Editing a nanobody against a DUF4158 domain

A glutamate on a helix near the target's amino terminus stood out in the binding site, its acidic side chain surrounded by the loops of the starting nanobody. The target was a DUF4158 domain-containing protein from an uncultured Thiodictyon species, possibly just one domain of it. Structures and outcomes were computed, not measured, with each edit's effect inferred from the modelled interface.

Target sequence: MKRCWDEQELIEHWTFFAAEQPLLGNRTDRGRIGVAVLLKFFRINARFPRYHGDVPGPVLAFVGEQLSVPPVVWFDYDLTGRSSKRDR

Starting nanobody: QVQLVESGGGLVQAGGSLRLSCAASGIIFSDYYMAWYRQDPGKQRALVARINRQGKPAYDDSVKGRFTISRDNAKNTVHLQMNSLKPEDTAVYYCNAIRPGRGENYWGQGTQVTVSS

Backbone model:
């Protein structure tokens, strides 16, 4: 995916409004950041991430800030597991 | 010493109006995106409205046409005008200042809004 994101691009493509909160569900921090990234990543790229590094650091930082989830928790989300298939 | 101090919350009947204010200190206010979030008991904070550095607003669909976010860079304040209030608008409202992707993310203490039917 696109590797460089300025502040305006982050706000425009990676902002989560209240209406999107039900899509994140009543999940753990890992589940919440996982679903959040999958949702916006797919809307941008028309595919899911192939590996955790497919998502640039500044994007993860901005998503984590909004969810109050440390961005490193993204690396604990299992991209190939049953939970990932269900969240897709 | 960044401080965001909310005011203007309270109890109001459905159909009424409230104006929330947030006074910021300890930042160069014009450099920050400002936002209002809400938090329901047992839930995570959820973005209701944001305003960019140039004053362009964006809103959650549930509040469009009823709420207006504005900023005054000369006074270091952001406001949320809440009209046509509904009981489902009842929540704690938080002021937020952020520079996206820079790790600068500041929150106020929150102000309670209660809308009775």
């Amino acid at each position: 995916m696109k590797r460089c994101w300025d502040e305006q691009e982050l706000i425009e493509h990676w902002t989560f409004f209240a209406a999107e909160q039900p899509l994140l569900g009543n999940r753990t921090d890992r589940g919440r950041i996982g679903v959040a990234v999958l949702l916006k990543f797919f809307r941008i790229n028309a595919r899911f991430p192939r590996y955790h590094g497919d998502v640039p650091g500044p994007v993860l930082a901005f998503v984590g800030e909004q969810l109050s989830v440390p961005p490193v928790v993204w690396f604990d989300y299992d991209l190939t597991g049953r939970s990932s298939k269900r969240d897709r | 010493q960044v401080q965001l101090v909310e005011s203007g919350g309270g109890l109001v009947q459905a159909g009424g109006s409230l104006r929330l204010s947030c006074a910021a200190s300890g930042i160069i206010f014009s450099d920050y995106y400002m936002a209002w979030y809400r938090q329901d008991p047992g839930k995570q904070r959820a973005l209701v409205a944001r305003i960019n550095r140039q004053g362009k607003p964006a809103y959650d669909d549930s509040v469009k046409g009823r709420f207006t976010i504005s900023r005054d860079n000369a006074k270091n304040t952001v406001h949320l005008q809440m009209n046509s209030l509904k009981p489902e608008d009842t929540a704690v409202y938080y002021c937020n200042a952020i520079r996206p992707g820079r790790g600068e993310n500041y929150w106020g203490q929150g102000t309670q809004v209660t809308v009775s039917s």

Numbering ran sequentially along each chain, not by an antibody scheme. The glutamate, the target's E7, formed salt bridges with the binder's R99 and R102 in CDR3. The binder's Y33 and P100 rested against the target's E7 and I11, CDR3 also reached the target's F62 and E65, and the framework lay along the target's F16 to Q21. Each mutant was compared with its parent, the best design up to that point.

The first mutant carried N105→Q in CDR3, where the asparagine hydrogen-bonded to the backbone of the target's E65. Computed binding went down sharply. No reliable pose emerged. Glutamine offers the same amide one carbon farther out, so the bond may have depended on the shorter reach.

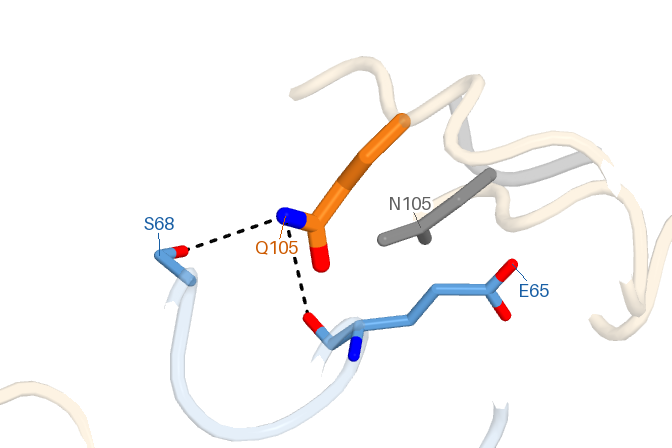
N105→Q near the target's E65 and S68, with the old side chain gray, the new one orange and target residues blue. In every panel, a dashed line is a polar contact in that particular model; the discussion ignores those that don't recur across predictions.

The edit N52→S shortened a CDR2 residue that had no consistent contact with the target. It was predicted to improve binding, and the mutant became the parent. Serine made no lasting contact either, and the binder's R99 and R102 lost their salt bridges to the target's E7. The contacts did not explain the gain, but those bridges appeared dispensable.

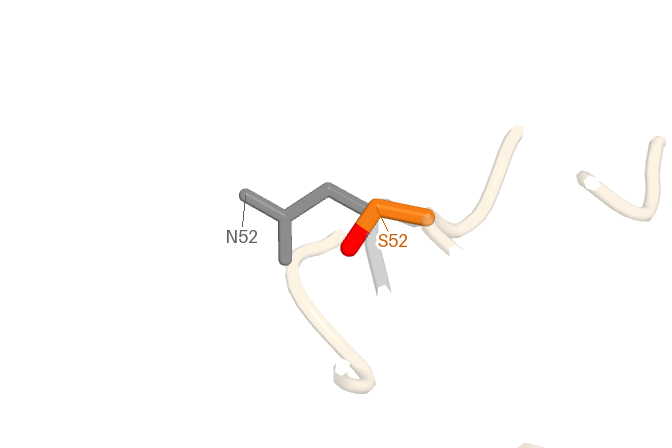
N52→S, with no target residue near enough to draw.

In CDR3, I98→L replaced an isoleucine that lay against the target's F62 and E65. The calculation strongly disfavored it. The mutant could not be placed with confidence. Since the two residues are isomers, branching close to the backbone probably mattered, either for fit or for the shape of the loop.

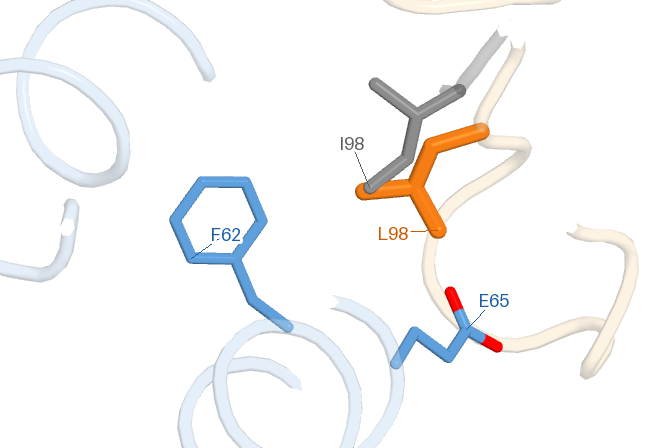
I98→L beside the target's F62 and E65.

N105→Q was then made on the S52 parent, whose asparagine both touched the target's E65 and bonded to its backbone. The modelled interface deteriorated greatly. Again there was no dependable pose, consistent with a need for the shorter amide.

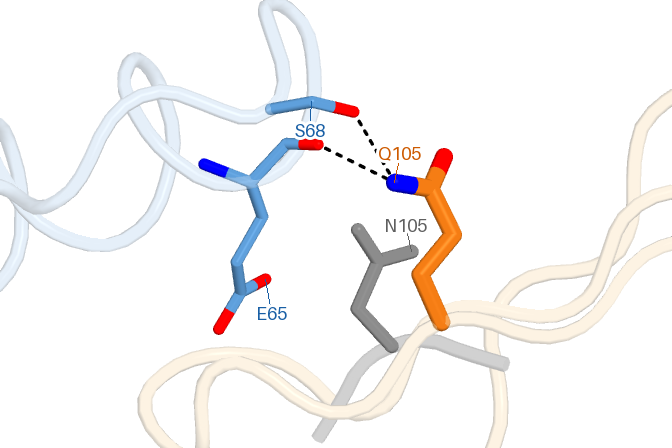
N105→Q beside the target's E65 and S68.

A double mutant combined P57→T, at a CDR2 proline with no regular target contact, and I98→L, at the isoleucine touching the target's F62 and E65. Together they were predicted to impair binding. T57 only grazed the target's I11, and L98 kept E65 but lost F62. The binder's R50 and S52 gained hydrogen bonds to the target's Q66 and E7, while its framework lost contacts with F16, A18 and R32. Leucine was the likelier cause, having fared poorly alone.

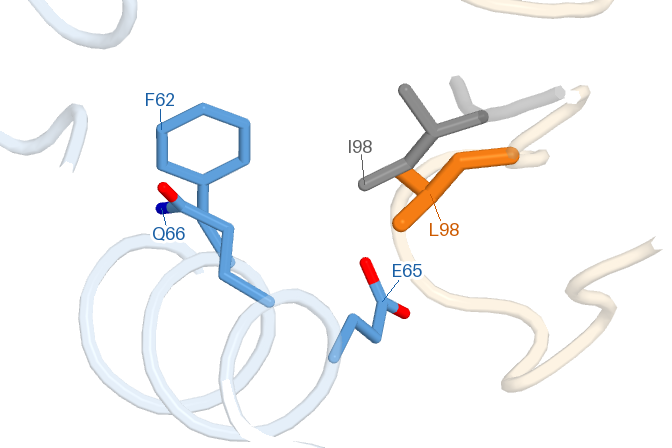
I98→L with the target's F62, E65 and Q66.

Q54→K put a positive charge on a CDR2 residue that had no persistent partner on the target. Computed binding went down. Lysine found no partner either, so the contacts offered no explanation.

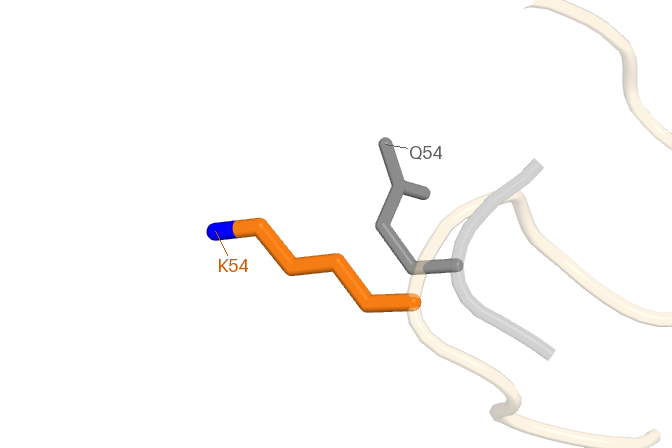
Q54→K, with no target residue within drawing range.

R102→Y exchanged a CDR3 arginine, which only brushed the target's E65, for an aromatic ring. This was predicted to diminish binding severely. No convincing pose was found. The positive charge may have suited this acidic surface even without a salt bridge, or the ring may have disturbed the loop.

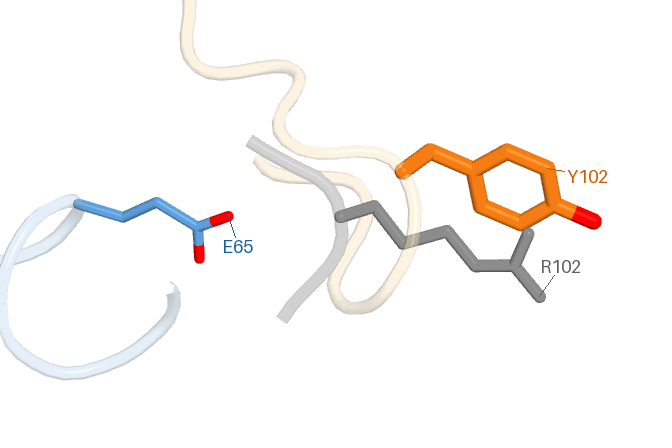
R102→Y laid onto the parent's pose, near the target's E65.

Back in CDR2, K56→F replaced a lysine that made no sustained contact with the target. The modelled interface improved, and this mutant became the parent. The pose shifted, and the ring settled against the target's E7 and Q8. The binder's Y33 and R50 gained the target's F62, and its Q44 bonded to Q21, although some contacts with the target's I11, F16 and R32 were lost. Polar side chains have nonpolar stems, and covering those of E7 and Q8 with a flat ring probably helped.

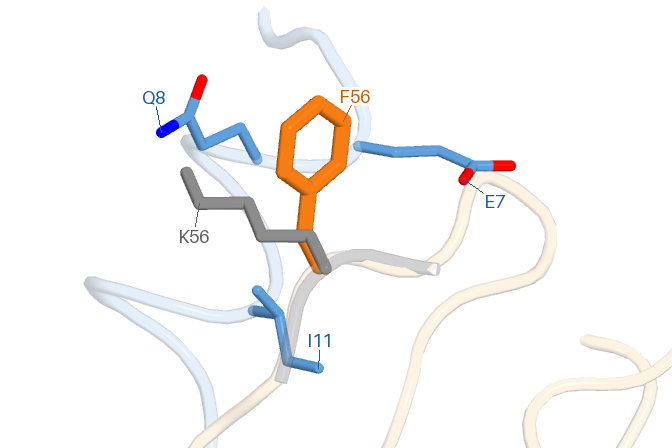
K56→F with the target's E7, Q8 and I11, the old binder laid onto the new pose.

In this parent, the binder's R53 pressed against the target's E7 and held it by a salt bridge and a backbone hydrogen bond. The edit R53→T was heavily disfavored by the calculation. Threonine kept the packing and the backbone bond, but an ordinary hydrogen bond replaced the salt bridge. Farther away, the binder's P100 lost the target's A61 and F62, and its E104 lost a backbone bond to E65. The loosening of CDR3 may have mattered as much as the missing charge.

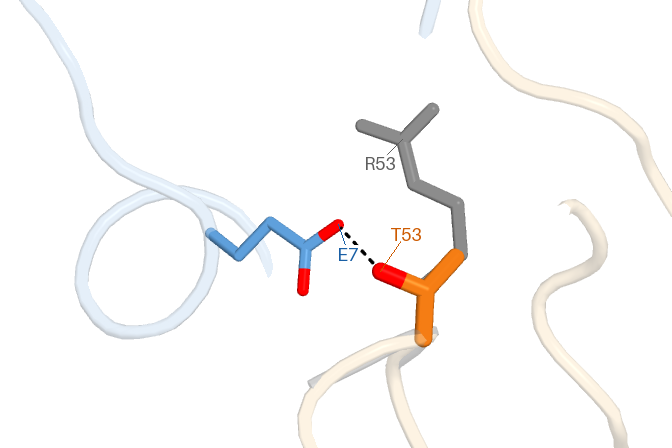
R53→T beside the target's E7.

F56→H substituted a smaller, polar ring for the one covering the target's E7 and Q8. Computed binding fell steeply. Histidine retained only Q8, suggesting that it covered too little of the patch.

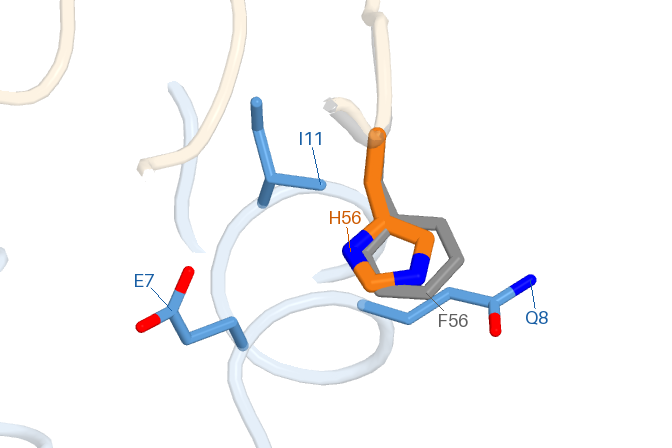
F56→H with the target's E7, Q8 and I11.

F56→S removed the ring from the target's E7 and Q8 altogether. The edit was predicted to impair binding greatly. No trustworthy pose remained, presumably because serine was too small to span those residues.

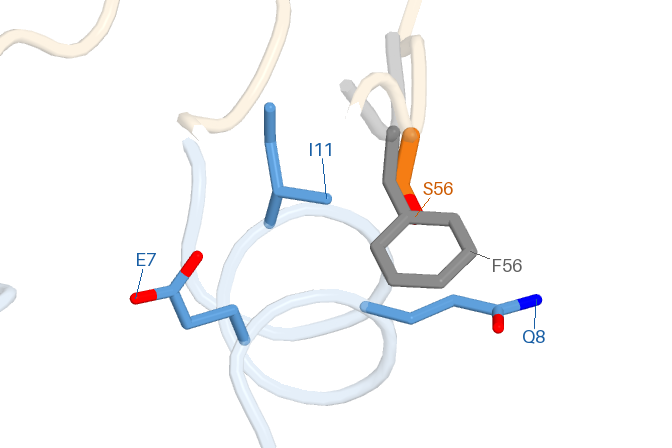
F56→S near the target's E7, Q8 and I11.

F56→L offered the same two target residues a branched hydrophobic side chain. The modelled interface deteriorated markedly. This mutant also lacked a reliable pose. Taken with lysine, histidine and serine, it suggested that the position needed a broad, flat, nonpolar face, and that hydrophobicity alone was insufficient.

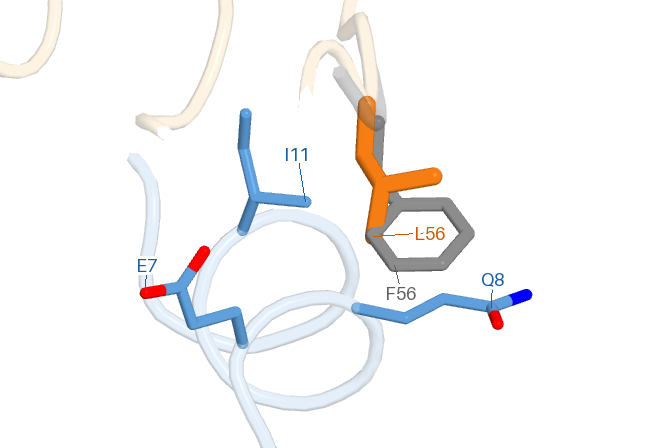
F56→L alongside the target's E7, Q8 and I11.

Another double mutant paired P57→T with P100→F. The binder's P57 now skimmed the target's I11, while its P100 sat against A61 and F62. The pair was predicted to boost binding, and both edits passed into the new parent. T57 remained at the margin of I11, whereas F100 spread across the target's F62, E65 and Q66. Elsewhere, the binder's Q44, R50 and R102 lost contacts with the target's Q21, F62 and E65, respectively. The ring's wider coverage was a plausible reason for the gain, but neither edit was made alone.

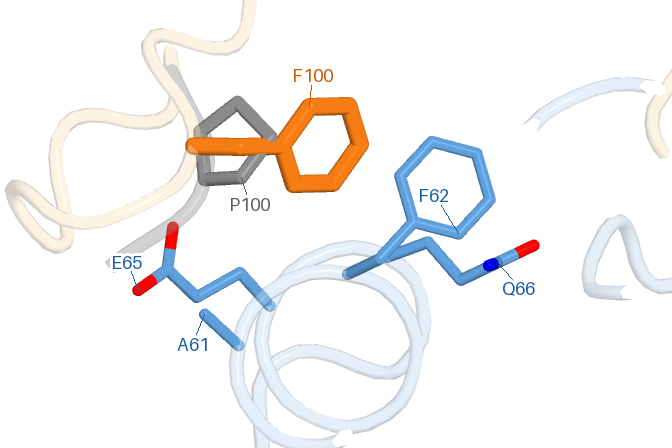
P100→F with the target's A61, F62, E65 and Q66.

R53→T was repeated on this parent, where the arginine still had its packing, backbone bond and salt bridge with the target's E7. Computed binding was essentially unchanged, and the parent kept R53. Threonine made the same local contacts as before, but this time none were lost elsewhere. The salt bridge was therefore probably not essential in itself, and F100 may have held CDR3 more securely than proline had.

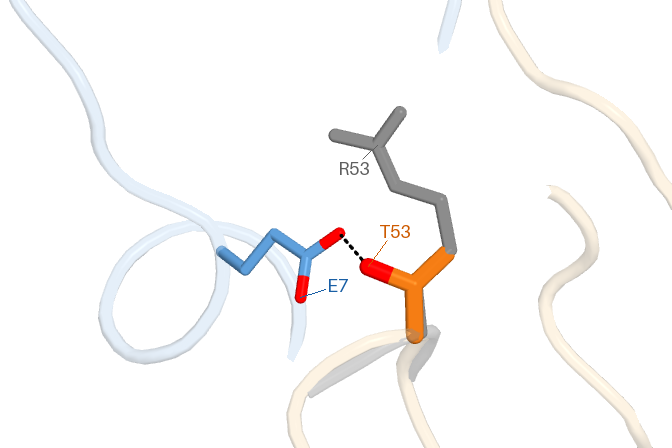
R53→T next to the target's E7.

Y33→F and F100→Y together removed one hydroxyl and added another. The binder's Y33 had touched the target's E7 and F62, and its F100 had covered F62, E65 and Q66. The calculation disfavored the combination by a wide margin. F33 kept its contacts and added the target's I11, while Y100 lost Q66. The new hydroxyl may have displaced that ring, though the effects of the two edits could not be separated.

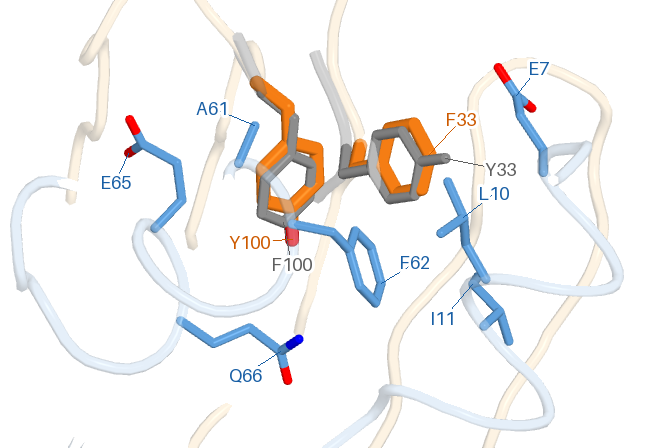
Y33→F and F100→Y among the target's E7, L10, I11, A61, F62, E65 and Q66.

In CDR2, R50→G removed a side chain resting on the target's I11, and R53→Y replaced the arginine paired with the target's E7. Computed binding dropped drastically. No credible pose was obtained. Glycine may have left a gap and loosened the backbone, or tyrosine may have crowded E7, but neither was tested singly.

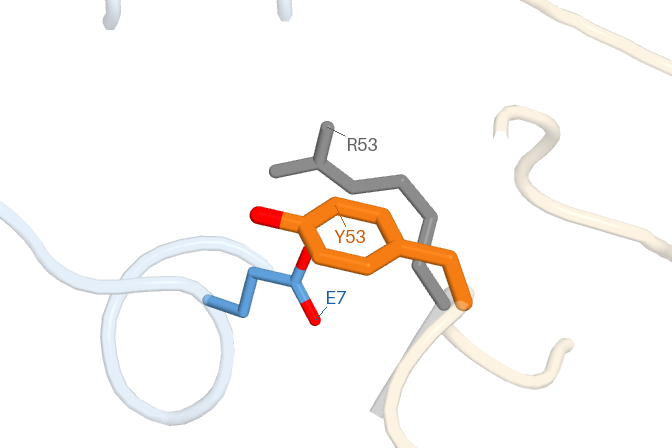
R53→Y laid onto the parent's pose, beside the target's E7.

F100→I put a branched side chain in place of the ring spanning the target's F62, E65 and Q66. It was predicted to diminish binding. Isoleucine touched A61, F62 and E65 but not Q66, and a regained backbone bond from the binder's E104 to the target's E65 did not compensate. Only phenylalanine had reached Q66 from this position, which may account for its advantage.

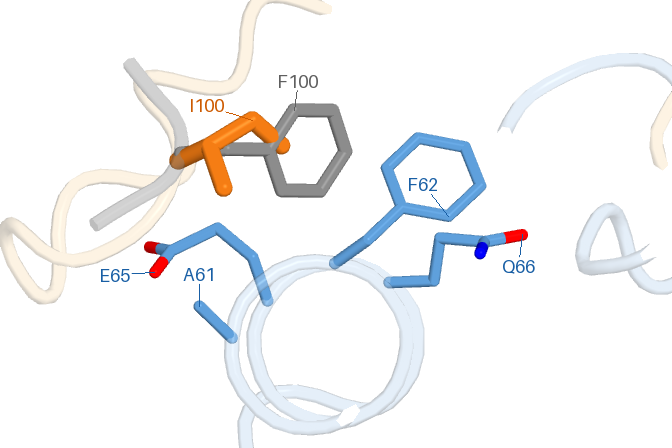
F100→I with the target's A61, F62, E65 and Q66.

The best design thus carried N52→S, K56→F, P57→T and P100→F. Its predicted binding was far better than that of the starting nanobody, and its interface was modelled with confidence.

Final nanobody: QVQLVESGGGLVQAGGSLRLSCAASGIIFSDYYMAWYRQDPGKQRALVARISRQGFTAYDDSVKGRFTISRDNAKNTVHLQMNSLKPEDTAVYYCNAIRFGRGENYWGQGTQVTVSS

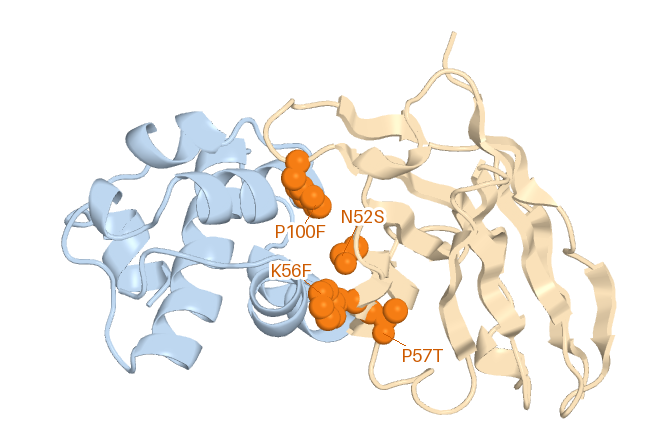
The final complex, with the target pale blue, the binder pale orange and the side chains that differ from the start as orange spheres.

For this target, the predictions favored a phenylalanine on each of two helical patches: the binder's F56 over the target's E7 and Q8, and its F100 over F62, E65 and Q66. The binder's Y33 linked the patches. The target's E7 was held by hydrogen bonds from the binder's small S52 and the backbone of residues 53 and 54, with a salt bridge from R53 that threonine could replace in the F100 background. The target's E65 bonded to the backbone of the binder's G101 and G103. The binder's R50 and A58 covered the target's I11, and its framework lay along F17, A18 and Q21.

The predictions also favored keeping the binder's β-branched I98, short amide N105, uncharged Q54 and basic R102. They argued against polar or aliphatic replacements at binder position 56, isoleucine at 100, and the paired edits at 33 and 100 or at 50 and 53. Although the site was acidic, the calculations appeared to reward well-fitted rings and hydrogen bonds more consistently than salt bridges.